Researcher: The target is a cyclophilin TM1367-like domain-containing protein from Chloroflexota.

Target sequence: MNQHKIKIKIGKIEIQGNMNGCETSIKLLDLLPIIAKVNTWGHEIYFPVGLGKEVEPNSSDIVESGSLAYWPPGDAFCIFYGKTPASTSTEIRAASPVTLLGNVLGDETVFKDVSSGEEITLERSS

Starting minibinder sequence: MDPEILKEYIDFYLILLGNIREKARKAQGGPDEVIFTEADLADIRENTRIFIRQVERRLKADNQ

The two are predicted to dock like this:
């Protein structure tokens, strides 16, 4: 019973995400709600959150579109919705290994219209 | 090298360094007397290493 859903709001965008229940994802849930200004990096949104920068042993720099992740070097929550400047023709890549926290529920390509500096709200879905 | 990609790497690095500097400024309370902790220096080192690695990967990809 890992019903850890979040709501992600940026401007007109409102979409849910599912958190996978790993230790880092539970720690993030305990910080919600979060309101922050986003940065983009290709088709990645990121912003610092304050999780203490611990690296989990099973992290990877290859992700899927729609992934929600934690990037320890920036202490950042990340949303991947396409290729980044680090990606190859066949792989979506973070700048360095990230911890997978979950996935967007729905069409993550809605985030392609987001610009750096927009305000994001991250909150529990009840 | 695609100038838009290089700009993305540079902007990413500058944002990360800026966050470290701003955290240190707020902890000290003054713009001219920033003191970096050991953790701040480790963060600078790690972010610089990531930037160098990403630029090197891009240069290798351009050379095939």
């Amino acid at each position: 019973m890992n019903q850890h859903k979040i709501k992600i709001k940026i401007g007109k965008i409102e979409i849910q995400g599912n958190m996978n229940g790993c230790e880092t994802s539970i720690k993030l849930l305990d910080l919600l709600p979060i309101i922050a200004k986003v940065n983009t990096w290709g088709h990645e949104i990121y912003f610092p959150v304050g999780l203490g920068k611990e690296v989990e042993p099973n992290s990877s720099d290859i992700v899927e579109s729609g992934s929600l992740a934690y990037w320890p070097p920036g202490d950042a929550f990340c949303i991947f919705y396409g290729k980044t400047p680090a990606s190859t023709s066949t792989e979506i890549r973070a700048a360095s290994p990230v911890t997978l926290l979950g996935n967007v529920l729905g069409d993550e390509t809605v985030f392609k219209d987001v610009s750096s500096g927009e305000e994001i709200t991250l909150e529990r879905s009840s | 090298m695609d100038p838009e990609i290089l700009k993305e790497y540079i902007d990413f690095y500058l944002i990360l360094l800026g966050n470290i500097r701003e955290k240190a400024r707020k902890a000290q309370g003054g713009p001219d007397e920033v003191i970096f902790t050991e953790a701040d220096l480790a963060d600078i080192r790690e972010n610089t290493r990531i930037f160098i690695r990403q630029v090197e990967r891009r240069l290798k990809a351009d050379n095939q």

Modeller: All structures and outcomes here are computed predictions and may not reflect real binding.

Researcher: Binder Y9, in helix 1, rests against target W41 and P85 and hydrogen-bonds to the P85 backbone. Would Y9→F make the binder better?

Modeller: Probably, yes, by a large margin, so it becomes the parent for the next round. F9 keeps the packing and gives up the hydrogen bond. The hydroxyl may cost more to bury in this nonpolar spot than its bond repays.

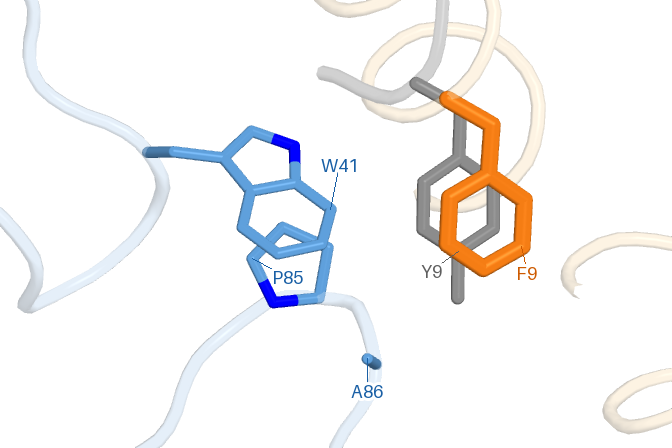
Y9→F beside target W41, P85 and A86, with the old side chain gray, the new one orange and target residues blue. Throughout, dashed lines are the polar contacts of just the one model drawn; only those that persist from model to model count as bonds in the text.

Researcher: Binder I50, in helix 2, lies against target W71, P73, A95 and S96. Is I50→T worth pursuing for binding?

Modeller: No, predicted binding is far worse. T50 reaches only A95, and binder E46 and N47 both lose hold of target P73. Threonine is probably too small and polar to seat the helix on this patch.

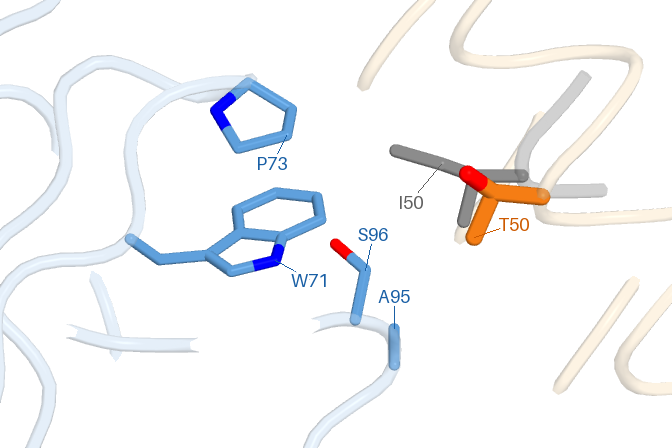
I50→T with target W71, P73, A95 and S96.

Researcher: Binder F12, in helix 1, nestles among target W41, Y46, W71 and A95. Is F12→A likely to make the binder stickier?

Modeller: No, likely much less sticky. A12 touches only W41, though binder I5 now meets target P85. Removing the ring presumably leaves a gap amid the target's aromatic side chains.

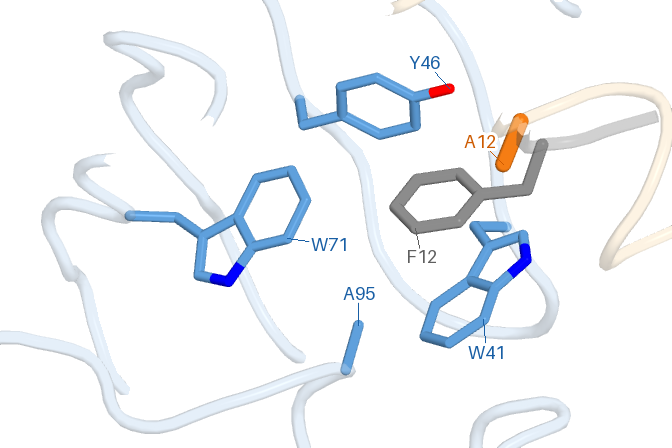
F12→A with target W41, Y46, W71 and A95.

Researcher: Binder R58, in helix 2, hydrogen-bonds to the target backbone at P85 and S87. Can you tell me whether R58→W improves or worsens binding?

Modeller: It is predicted to worsen it greatly. The complex has no reliable placement, so I can't describe new contacts. A rigid indole may be unable to replace arginine's long reach and hydrogen bonds to this loop.

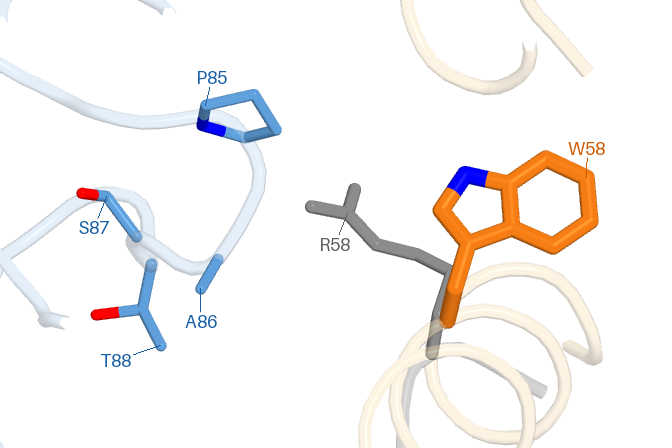
R58→W with target P85, A86, S87 and T88.

Researcher: Binder Q54, in helix 2, sits against target W41 and A95. Does Q54→L enhance binding?

Modeller: Yes, it enhances predicted binding and joins the parent. L54 keeps those contacts and adds target A86. Binder R57 gains a salt bridge to target D61, while binder N47 loses its hydrogen bond to the target's P73 backbone. Leucine likely suits these nonpolar neighbours better than an amide does.

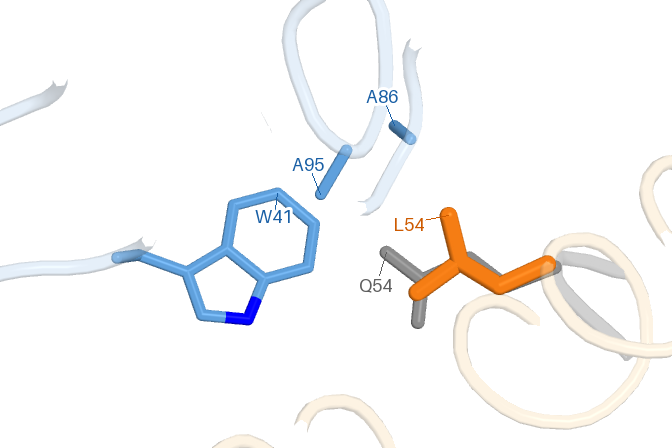
Q54→L with target W41, A86 and A95.

Researcher: Binder E8, in helix 1, makes a backbone hydrogen bond with target W41 and touches P85. Would E8→K make the binder better?

Modeller: Probably not; it looks far worse. K8 keeps both interactions, although binder I15 slips off target N39. The contacts hardly explain so large a drop. Reversing the charge may be unfavorable for the interface or the binder's own helix.

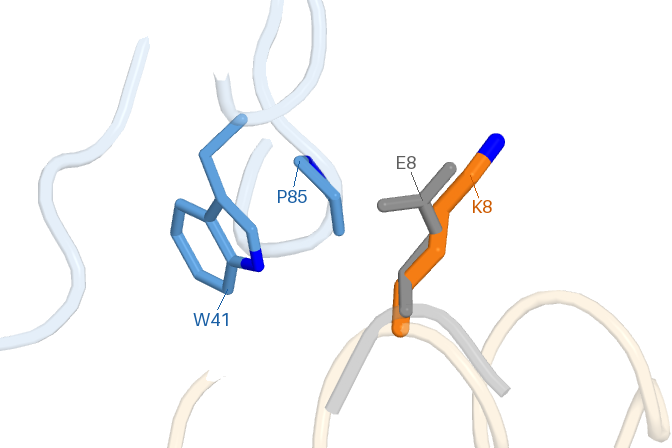
E8→K with target W41 and P85.

Researcher: Binder R57, in helix 2, pairs with target D61 and lies against target R93 despite their like charges. Is R57→Y worth pursuing?

Modeller: No, it is expected to bind worse. Y57 trades those partners for target T88, and binder R58 loses its hydrogen bond to the target's P85 backbone. Together, these polar losses seem to outweigh any relief from repulsion.

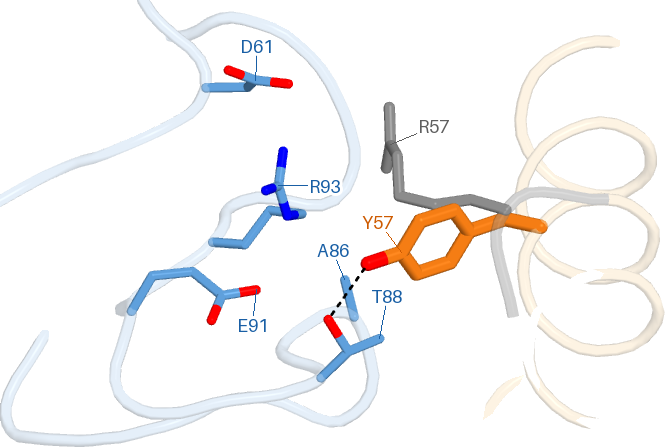
R57→Y with target D61, A86, T88, E91 and R93.

Researcher: Binder N47, in helix 2, now only grazes target P73. Is N47→D likely to make the binder stickier?

Modeller: No, likely less sticky. D47 also just grazes P73, but contacts vanish elsewhere: binder E8's backbone bond with target W41, binder I15 against target N39, and binder I50 against target W71. A negative charge near the target's backbone carbonyls may shift the whole binder.

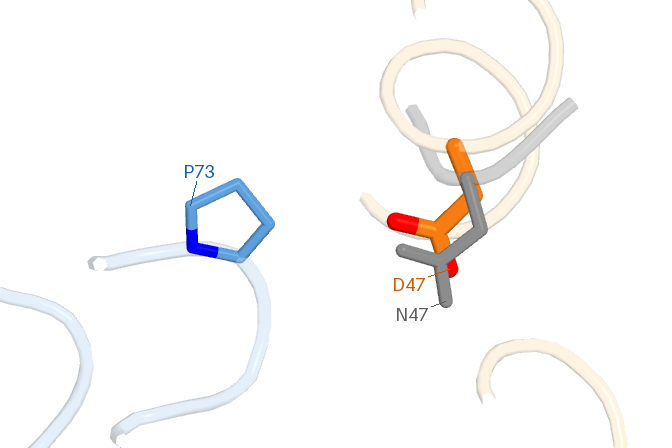
N47→D with target P73.

Researcher: Binder E46, in helix 2, leans on target P73. Does E46→Y improve or worsen binding?

Modeller: It worsens it in the prediction. The new tyrosine still meets P73, binder N47 regains its bond to that residue's backbone, and binder I15 reaches the target's own Y46. However, binder I50 loses target W71 and A95. The bulky ring may lever helix 2 away from more valuable packing.

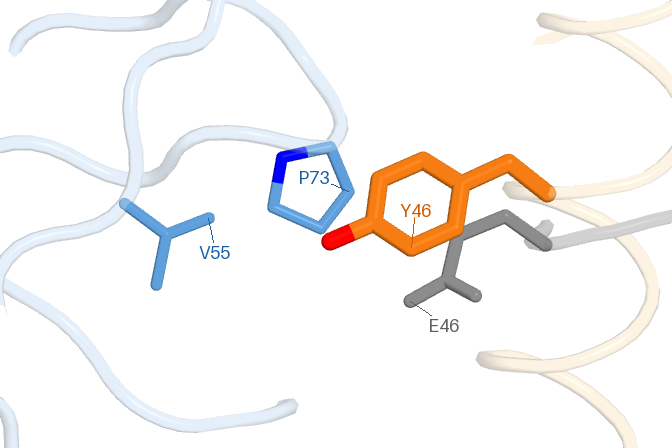
Binder E46→Y with target V55 and P73.

Researcher: Binder L16, in helix 1, contacts target W71. Does L16→W enhance binding?

Modeller: No, predicted binding is essentially unaltered, so the parent stays. W16 spreads over target W71, P73 and G74. The added contact may just offset the cost of accommodating a large ring.

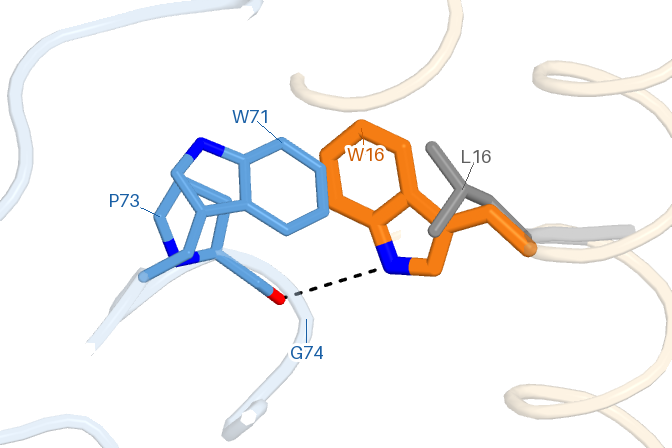
L16→W with target W71, P73 and G74.

Researcher: Again starting from leucine against target W71, would L16→N make the binder better?

Modeller: Probably, yes, and it is carried forward. N16 still touches W71. Binder I15 moves from target N39 to Y46, binder N19 meets target P48, and binder N47 hydrogen-bonds to the target's P73 backbone. Since extra bulk gains nothing here, a compact polar residue may let both helices settle more favorably.

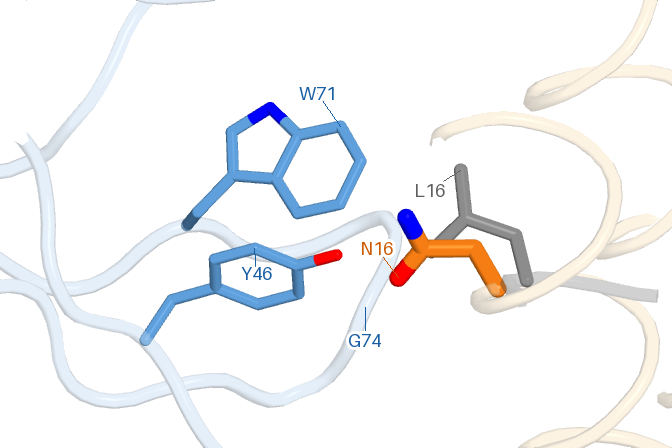
L16→N with target Y46, W71 and G74.

Researcher: With binder N47 bonded to the target's P73 backbone again, is N47→I worth pursuing?

Modeller: Not for binding; the prediction is about the same, and asparagine stays. I47 exchanges the hydrogen bond for packing against target W71 and P73. Binder N16 gains a hydrogen bond to target Y46 as binder I15 leaves it, and binder D43 touches target K53. The trades seem to cancel, suggesting that position 47 accepts either neutral residue more readily than aspartate.

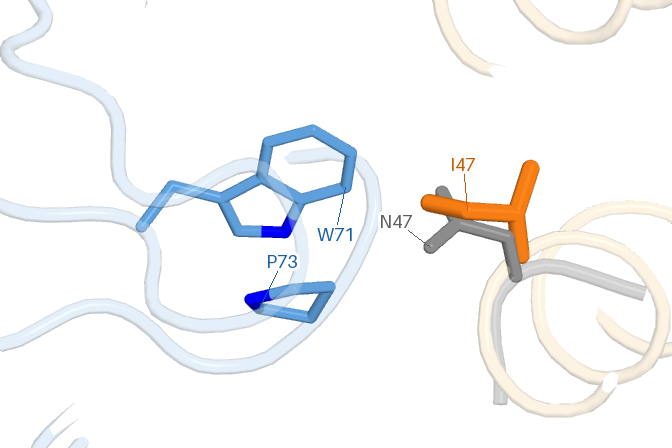
N47→I with target W71 and P73.

Researcher: Binder F9 rests on target W41 and P85. Is F9→W likely to make the binder stickier?

Modeller: No, likely far less sticky. W9 adds target A86 and A95 and a hydrogen bond to the P85 backbone, while binder I5 and I15 pick up target P85 and N39. But binder L54 loses target W41 and A95, and binder R57 loses target D61. The indole probably crowds out helix 2. Of the rings tried here, the smallest fares best.

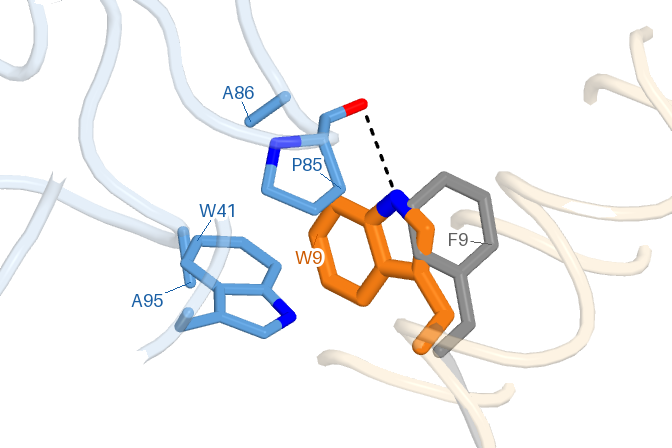
F9→W with target W41, P85, A86 and A95.

Researcher: Binder E8 still has its backbone bond with target W41 and its contact with P85. Does E8→D improve or worsen binding?

Modeller: Neither; it looks neutral in the model, so glutamate stays. D8 keeps both interactions, though the salt bridge from binder R57 to target D61 disappears. Set beside lysine, this suggests that charge matters more than length at position 8.

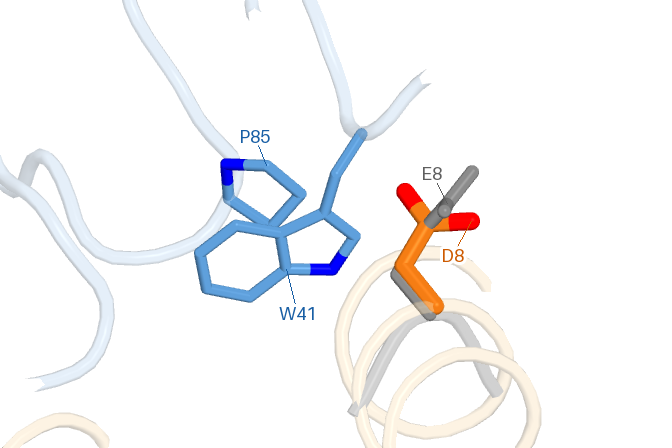
E8→D with target W41 and P85.

Researcher: Binder F12 remains among target W41, Y46, W71 and A95. Does F12→E enhance binding?

Modeller: No, it sharply reduces predicted binding. Like alanine, E12 keeps only W41. Binder I5, I15 and D43 gain contacts with target P85, N39 and K53, respectively, without making up the loss. Glutamate probably fails to fill the site, and adds the cost of a charge in nonpolar surroundings.

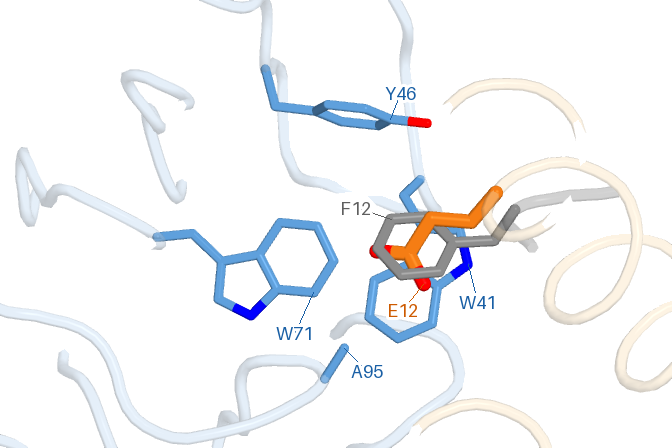
F12→E with target W41, Y46, W71 and A95.

Researcher: Binder I5, early in helix 1, only brushes target P85. Would I5→V make the binder better?

Modeller: Probably not; it looks unchanged, and isoleucine stays. V5 is just as peripheral, which likely explains why trimming it matters little. Binder R57 again loses its salt bridge to target D61 at no clear cost, so that pairing alone seems dispensable.

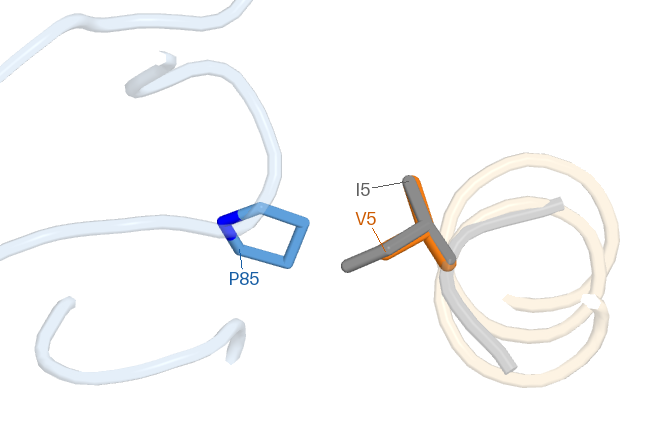
I5→V with target P85.

Researcher: Back at binder E8, with its backbone bond to target W41 and contact with P85, is E8→F worth pursuing?

Modeller: No, it is predicted to bind worse. F8 retains both interactions, so the contacts don't explain the decline. A preference for negative charge would fit the whole series: aspartate is equivalent, phenylalanine worse and lysine far worse.

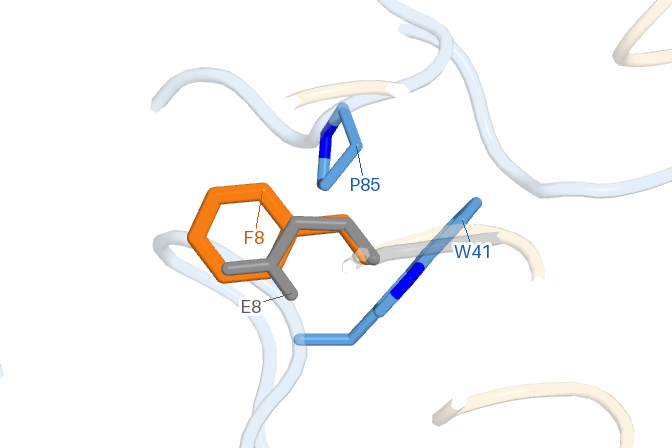
E8→F with target W41 and P85.

Researcher: Which design is best overall?

Modeller: The one carrying Y9→F, Q54→L and L16→N. It is predicted to bind far better than the starting design, with a confidently modelled interface.

Final sequence: MDPEILKEFIDFYLINLGNIREKARKAQGGPDEVIFTEADLADIRENTRIFIRLVERRLKADNQ

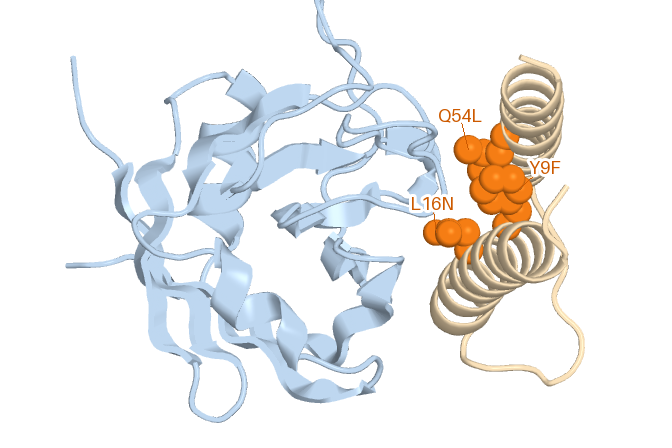
The final complex, with the target pale blue, the binder pale orange and side chains that differ from the start as orange spheres.

Researcher: What does this target want from a binder?

Modeller: The predictions favor a snug hydrophobic centre over target W41, Y46, W71, P85 and A95. On the binder, that means phenylalanines at 9 and 12, isoleucine at 50 and leucine at 54.

Around that centre, they favor an acidic residue at binder position 8, a compact polar asparagine at 16 beside target W71, and neutral asparagine or isoleucine at 47 beside target P73. Binder R58, bonded to the backbone of the target's P85–S87 loop, is worth keeping, as are binder R57 and E46.

They argue against smaller or polar residues at binder positions 12 and 50, lysine at 8 and aspartate at 47. Extra bulk also calls for caution: tryptophan at 9 or 58, tyrosine at 46 or 57 and phenylalanine at 8 all weaken predicted binding. A side chain that touches more of this target can still be a poor choice if it displaces its neighbours.